Substitutions in an antibody Fv against a YCII-related domain protein

The starting design was an antibody Fv modeled against a YCII-related domain-containing protein from Bacteroidota. Its heavy chain sat on strands and adjoining loops of the target, and its light chain lay where strands meet a helix. All binding effects here were estimated from computed structures, and neither the effects nor the structures have been checked by experiment.

Target sequence: MKRLKLIWDFHGPDAQKTAEHHEIHLKQFIEREKLPLNVTGAEQISDVHSTAFLVVYEDGMIAVRDALKPHRGEWYEG

Starting design: VH: EVQLVESGGGLVQPGGSLRLSCAASGYTFSYYAMNWVRQAPGKGLEWMGWIQAKPPRSIYADSVKGRFTFSLDTSKSTAYLQMNSLRAEDTAVYYCARLDYKERTFYWGQGTLVTVSS VL: DIQMTQSPSSLSASVGDRVTITCKASQNIIFNLAWYQQKPGKAPKALIYSADYLQSGVPYRFSGSGSGTDFTLTISSLQPEDFATYYCQQSGSELWTFGQGTKVEIK

Folding the sequences together gives this model.
Amino acid sequence: MKRLKLIWDFHGPDAQKTAEHHEIHLKQFIEREKLPLNVTGAEQISDVHSTAFLVVYEDGMIAVRDALKPHRGEWYEG
Amino acid sequence: EVQLVESGGGLVQPGGSLRLSCAASGYTFSYYAMNWVRQAPGKGLEWMGWIQAKPPRSIYADSVKGRFTFSLDTSKSTAYLQMNSLRAEDTAVYYCARLDYKERTFYWGQGTLVTVSS
Amino acid sequence: DIQMTQSPSSLSASVGDRVTITCKASQNIIFNLAWYQQKPGKAPKALIYSADYLQSGVPYRFSGSGSGTDFTLTISSLQPEDFATYYCQQSGSELWTFGQGTKVEIK
């Protein structure tokens, strides 16, 4: 089953802190909805750009996307 | 409020060069990539690529790679498009554009026309 | 490069009609698709992000759907101000591409 990284982009001087707070919400969502994968992260791209992400199986992607409204998706190979 | 103003368009001979400017205001210029998009008369939109300051990076569409160069002057909040070896098929309105993910809004300039003709 | 093919290339419809425009990607782009409206002599205006997220200020009669390779823009009840050309745009790779456009004419 292919896996997808659902991604939120944050910009500005507080981007990393915002991404870290968002990841906490993603972990809470996984636990509450009992999702099959528990893979999240907050990643600093630059001093003014960070991302938060949640990994899903492809067949569960639409339901999670509709609930959480990520900005974009990427294939996950991790 | 975000504003993007293109300038530098005009008539140029095939094989010539031209530099376009995109003056930005109303936001922190270095936080966001600047996109370039062109539209030939009566034709659709063609994405040309983008440039960002942090980290420094550019991506070019194949149609313009090698002939066109993006650059930034962050002290002037201005993006530049250097066009070399111009061809008739480069005739188009050229737009700069920026996506703001926080507001979920694309901000476009008004466009500047480049005509490449003998 | 990922090619985006819109259908139809043009259409005519009456005020009040339901209008559907499709966009097909040559590769799976997940949901990385936007829709734009462009009126003559003006810059494009964003309508839809991420396949189905309505841009703030865009009327609710506009909606998007789809994922993978097949995407749809729907106007539920066409209004006179919706006369325009519509473009899809993929961001599933680093090299973004637009569809060729669909011109909507009001009959």

Numbering runs sequentially along each chain and follows no antibody scheme. Heavy-chain Y31, Y32, K54 and Y101 covered the target around D9, H11, P13 and V48. Light-chain I30 and F31 rested on a largely hydrophobic patch around target M61, while light-chain D52 and Y53 met target R65. Each variant was compared with the parent sequence, meaning the best design up to that point.

The first variant was heavy-chain Y31T + light-chain I30L. The tyrosine had lain against target G12, P13 and V48, and the isoleucine against target L4, M61 and G73 through W75. With these substitutions, the prediction was that binding would probably be compromised. Threonine reached only V48 and leucine lost L4, so reduced packing at either site could have been responsible.

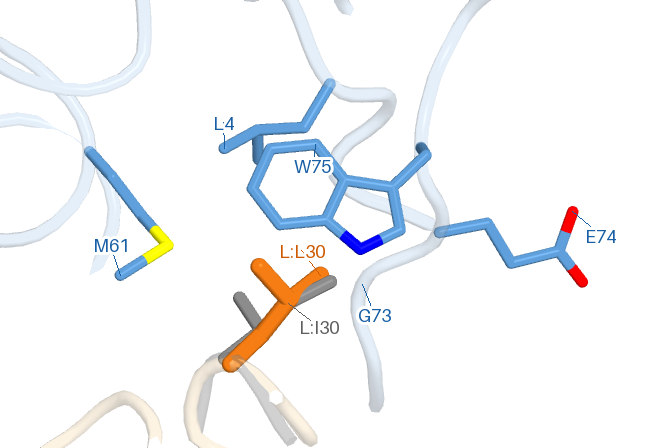
Light-chain I30L by target L4, M61 and W75, with the old side chain gray, the new one orange and target residues blue. Each close-up shows one of several predicted models, with close polar atoms joined by dashes; some don't hold up in repeat predictions, and the text doesn't count them.

Heavy-chain Y32N + Y101K came with light-chain I30L. Y32 had touched target H11, Y101 target D9 and H71, and I30 the hydrophobic patch. Predicted affinity went down sharply. Asparagine made no lasting contact, and leucine again missed target L4. Lysine formed a salt bridge with target D9 but sat near target R72, so repulsion may have added to the lost packing.

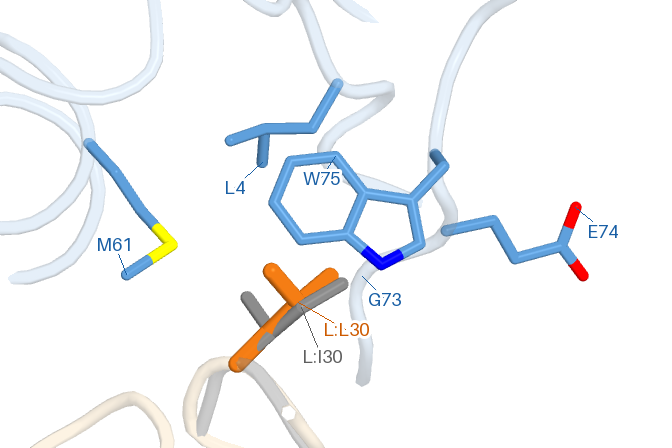
Light-chain I30L among target L4, M61, G73, E74 and W75.

Light-chain S50I + Y53W replaced residues hydrogen-bonded to the target backbone at H71 and P70, respectively; the tyrosine had also leaned on target R65 and K69. Bearing both substitutions, the Fv was predicted to bind with about the same strength, and the parent sequence stayed. Isoleucine now lay against R65 and tryptophan against K69, perhaps offsetting the lost hydrogen bonds with nonpolar contact.

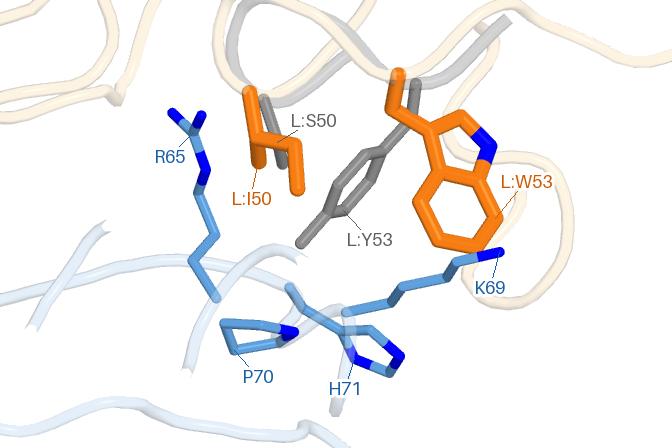
Light-chain S50I + Y53W with target R65, K69, P70 and H71.

Heavy-chain Y31L changed only the tyrosine over target G12, P13 and V48. Binding was expected to be poorer. Leucine kept just V48, while heavy-chain Y32 lost target H11 and heavy-chain Y101 lost target H71. A flat ring probably covered the glycine and proline better than a branched side chain, and may have steadied its neighbors.

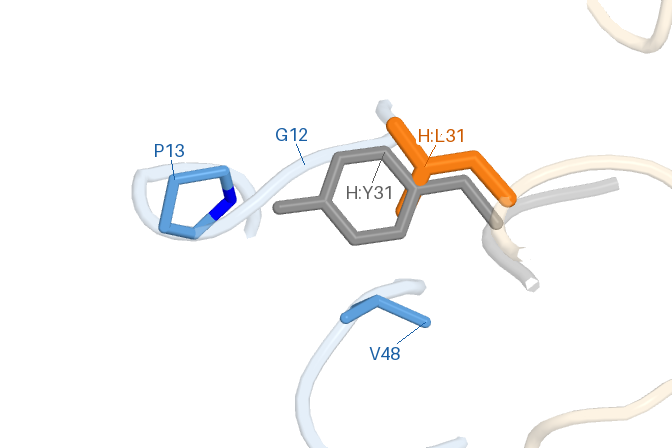
Heavy-chain Y31L beside target G12, P13 and V48.

Next came heavy-chain Y101K with light-chain F31W + D52Y. Y101 had contacted target D9 and H71, F31 had nestled among target L6, M61, R65, P70, R72 and G73, and D52 had paired with target R65. The prediction: likely a far poorer binder than the parent sequence. Lysine only grazed the target, tryptophan traded target L6 for H71, and the R65 salt bridge disappeared. Any of these could have contributed.

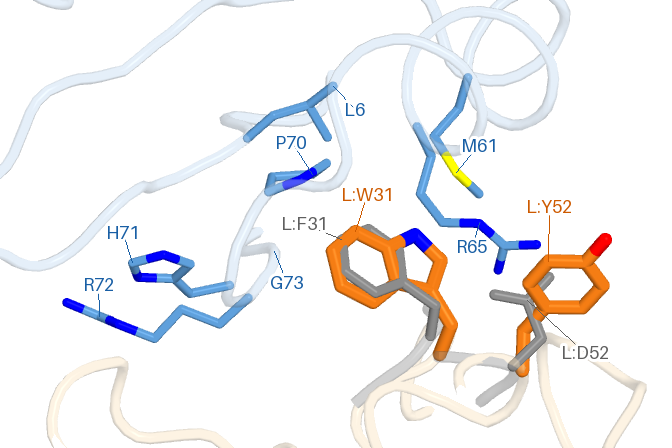
Light-chain F31W + D52Y with target L6, M61, R65 and H71.

Heavy-chain S30L was combined with light-chain N32S + S50D. S30 had brushed target V48, while N32 and S50 had hydrogen-bonded to the target backbone at G73 and H71. This variant was computed to bind much worse. It could not be placed reliably on the target, so its contacts offered no explanation, although disruption of the backbone hydrogen bonds was one possibility.

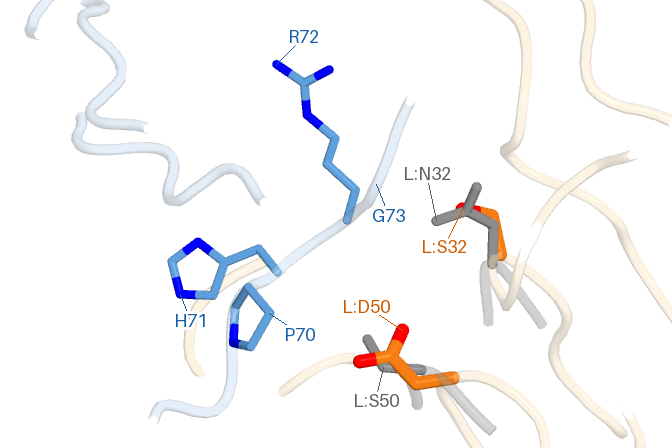
Light-chain N32S + S50D with target P70 through G73.

Heavy-chain A33P + K54R changed an alanine with no stable contact and a lysine resting on target V48. The modeling indicated that binding would probably be improved, and this variant became the parent sequence. Arginine kept V48 and added a salt bridge to target D47 and a backbone hydrogen bond to target S46. Proline scarcely reached target H11 but may have stiffened its loop, and the credit could not be divided.

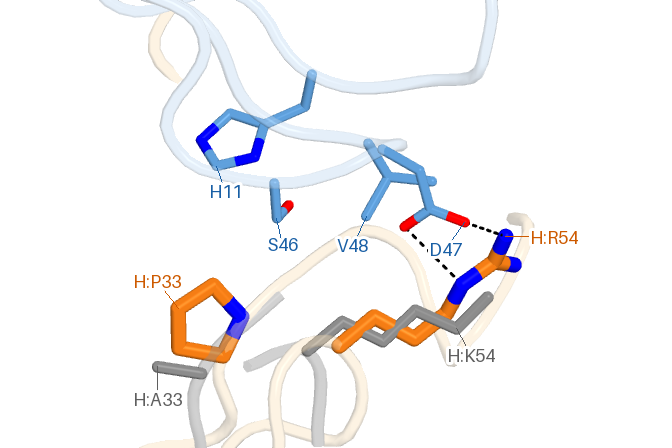
Heavy-chain A33P + K54R with target H11, S46, D47 and V48.

Heavy-chain Y31F removed the hydroxyl from a residue that covered target G12, P13 and V48 and by now made a backbone hydrogen bond to target H11. Predicted affinity stayed about the same, and tyrosine was retained. Phenylalanine preserved the packing without the hydrogen bond, suggesting that the ring was what mattered.

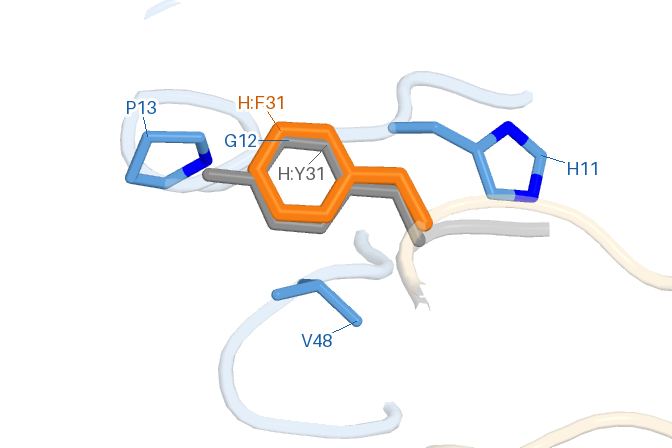
Heavy-chain Y31F beside target H11, G12, P13 and V48.

Light-chain F31Y + S50P altered the ring in the hydrophobic patch and the serine bonded to the backbone of target H71. With this pair, the Fv was predicted to bind less strongly. Tyrosine hydrogen-bonded to the backbone of target R72 but lost target P70 and G73, while heavy-chain Y101 gained contact with R72. Proline gave up the serine's bond. A hydroxyl in nonpolar surroundings or a constrained loop might have explained the decline.

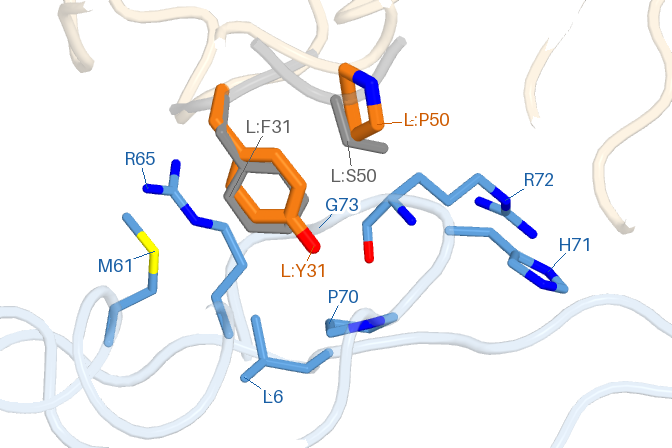
Light-chain F31Y + S50P with target L6, M61, R65 and P70 through G73.

Heavy-chain R104Q replaced an arginine that had only skimmed target K69. Binding was expected to be better, and the substitution was carried forward. Glutamine settled against target R72, heavy-chain K102 reached target H71, and light-chain S50 and Y53 gained hydrogen bonds to target R65. The hydrogen bonds to target H11 and H71 lapsed, as did light-chain F31's contact with target P70. Removing a positive charge near this basic surface plausibly let the Fv sit more favorably.

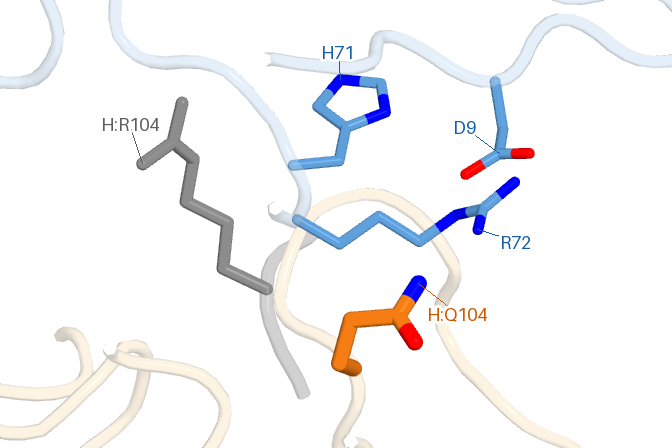
Heavy-chain R104Q with target D9, H71 and R72, the old binder overlaid on the new pose.

Heavy-chain P56D changed a proline with no persistent target contact. The computed result: likely on par with the parent sequence, which was kept. Aspartate also stayed clear of the target, which probably explained the indifference.

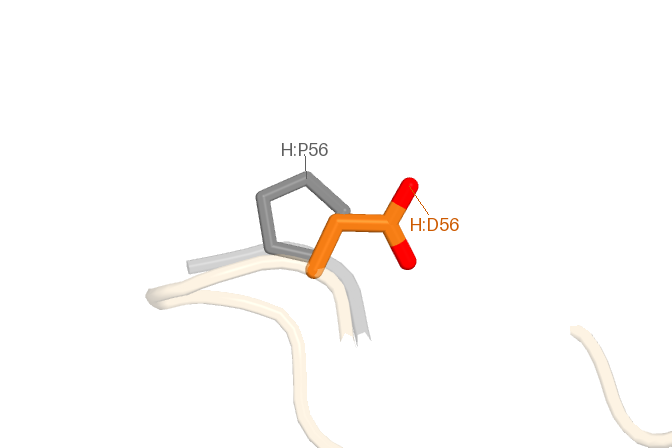
Heavy-chain P56D, with no target residue near enough to draw.

Heavy-chain E103K with light-chain G92A + L95R likewise changed residues that had no steady hold on the target. This variant was predicted to bind better and became the parent sequence. The new residues made no stable contact either, so the contacts did not explain the gain. Altered loop shape or longer-range electrostatics were possible causes.

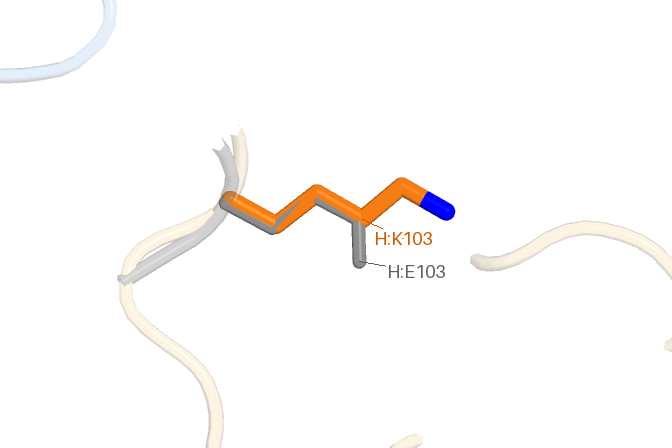
Heavy-chain E103K, with no target residue within drawing range.

Heavy-chain Y31L + K102R was paired with light-chain I30P. Y31 had covered target G12, P13 and V48, K102 target H71, and I30 target L4 and G73 through W75. According to the prediction, binding would probably suffer. Arginine kept H71, but leucine lost P13 and proline lost G73 and E74. Reduced packing seemed the likely cause, consistent with Y31L alone.

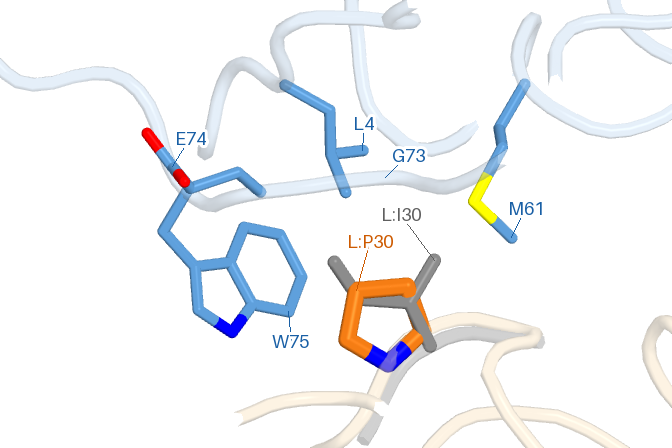
Light-chain I30P with target L4, M61 and G73 through W75.

Heavy-chain S30D accompanied light-chain N28K + F31L. S30 had grazed target V48, N28 had rested on target W75, and F31 had occupied the hydrophobic patch. Predicted affinity went down. Lysine gained a salt bridge to target E58 and aspartate stayed peripheral, but leucine lost target L6 and G73. Light-chain N32 and Y53 also lost their hydrogen bonds to target G73 and R65, hinting that the phenyl ring had supported the surrounding contacts.

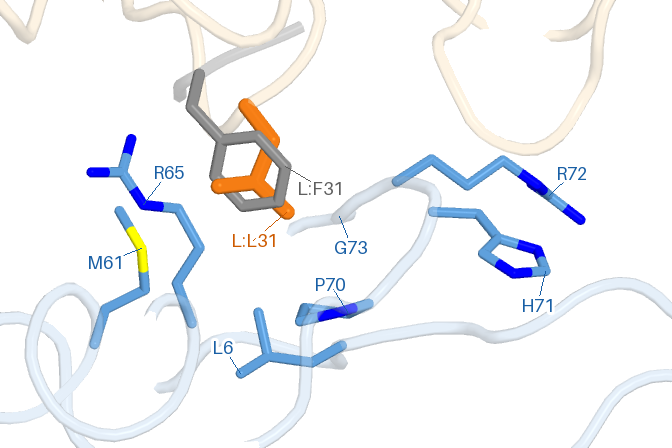
Light-chain F31L with target L6, M61, R65 and G73.

Heavy-chain Q52E + R54K came with light-chain A92G. Of the old residues only R54 had engaged the target, at D47 and V48. The resulting Fv was predicted to bind with essentially unchanged strength, and the parent sequence stood. Lysine lost the D47 salt bridge but kept V48 and made a backbone hydrogen bond to target S46, while the other new residues stayed off the target. The bridge therefore appeared dispensable here.

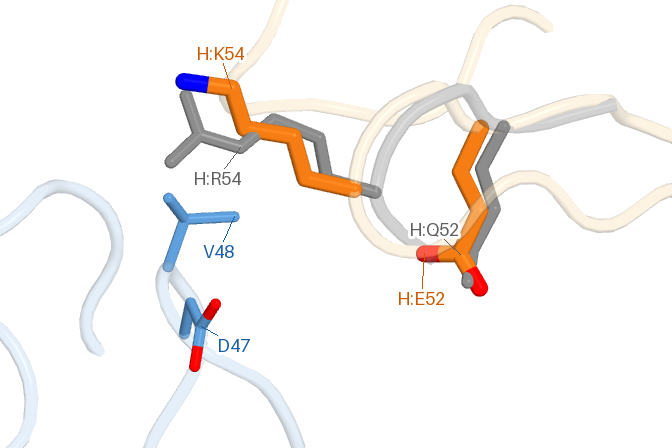
Heavy-chain Q52E + R54K beside target D47 and V48.

Heavy-chain Y101R + Q104Y replaced the tyrosine now lying on target D9 and H11 and the glutamine against target R72. Poorer binding was expected. The new tyrosine hydrogen-bonded to D9 and R72, while arginine kept H11, lost D9 and made a backbone hydrogen bond to target H71. Added positive charge near R72, or extra bulk, may have outweighed the new bonds.

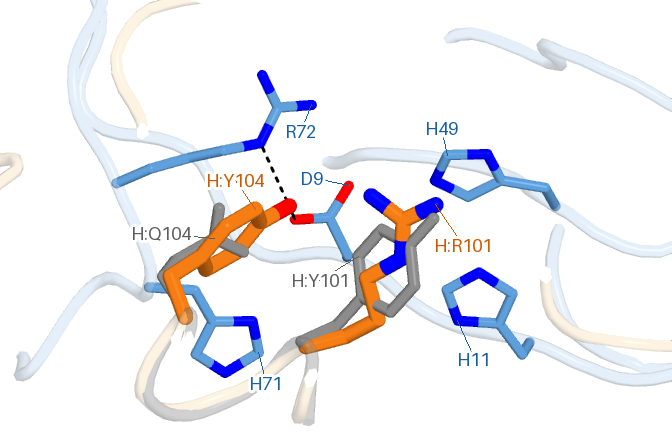
Heavy-chain Y101R + Q104Y with target D9, H11, H71 and R72.

Heavy-chain Y101F took the hydroxyl off that same ring on target D9 and H11. The prediction: likely level with the parent sequence, so tyrosine stayed. Phenylalanine held the same contacts, implying that the hydroxyl contributed little.

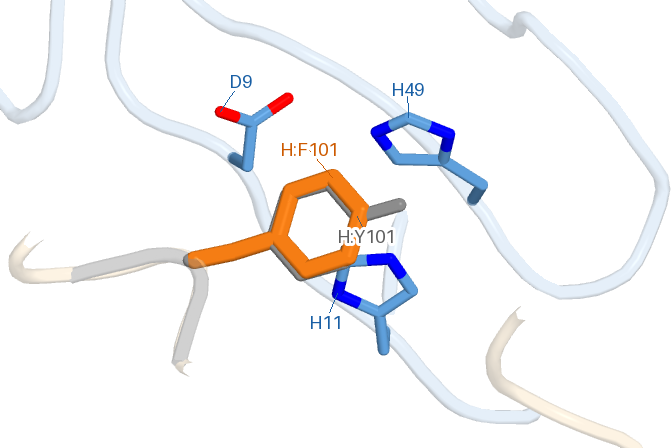
Heavy-chain Y101F beside target D9, H11 and H49.

Heavy-chain S30V + Y101N was joined by light-chain Y53W. S30 had brushed target V48, Y101 had met target D9 and H11, and Y53 had lain along target R65 and K69, hydrogen-bonding to R65 and D66. This variant was computed to bind about the same and was not adopted. Valine and asparagine kept their predecessors' contacts, and tryptophan kept the packing without the hydrogen bonds. Preserved packing may have been enough.

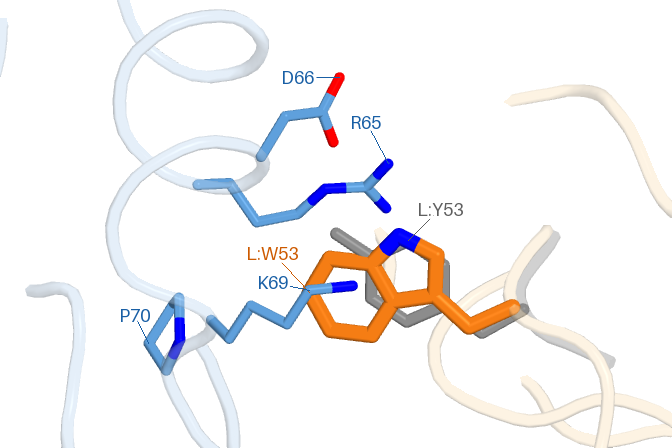
Light-chain Y53W with target R65, D66, K69 and P70.

The best design carried heavy-chain A33P + K54R + E103K + R104Q and light-chain G92A + L95R. It was predicted to bind far better than the starting design, and its interface was modeled with confidence.

Final design: VH: EVQLVESGGGLVQPGGSLRLSCAASGYTFSYYPMNWVRQAPGKGLEWMGWIQARPPRSIYADSVKGRFTFSLDTSKSTAYLQMNSLRAEDTAVYYCARLDYKKQTFYWGQGTLVTVSS VL: DIQMTQSPSSLSASVGDRVTITCKASQNIIFNLAWYQQKPGKAPKALIYSADYLQSGVPYRFSGSGSGTDFTLTISSLQPEDFATYYCQQSASERWTFGQGTKVEIK

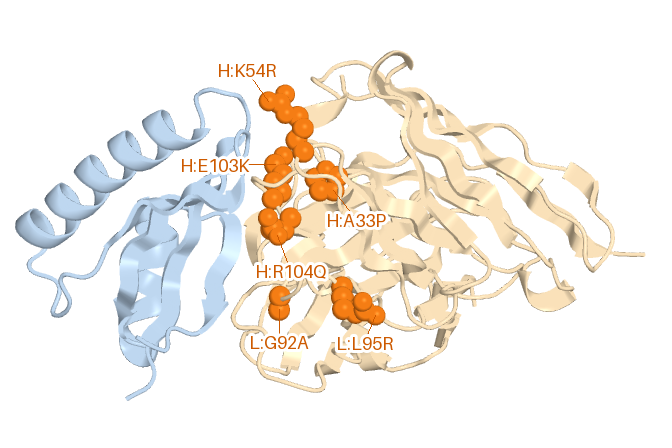
The final complex, with the target pale blue, the binder pale orange and side chains that differ from the start as orange spheres.

Against this target, the predictions favored an aromatic ring at heavy-chain 31 over target G12, P13 and V48, and isoleucine and phenylalanine at light-chain 30 and 31 on the hydrophobic patch. They also favored keeping light-chain N32 against the backbone of target G73 and light-chain D52 paired with target R65, although all light-chain evidence came from combined substitutions. Beside target R72, neutral glutamine was preferred to arginine at heavy-chain 104. Heavy-chain 54 tolerated arginine or lysine, heavy-chain 101 tyrosine, phenylalanine or asparagine, and light-chain 53 tyrosine or tryptophan. The predictions argued against smaller, nonaromatic side chains at position 31 of either chain, against positive charge at heavy-chain 101, and against giving up close packing for an extra hydrogen bond or salt bridge.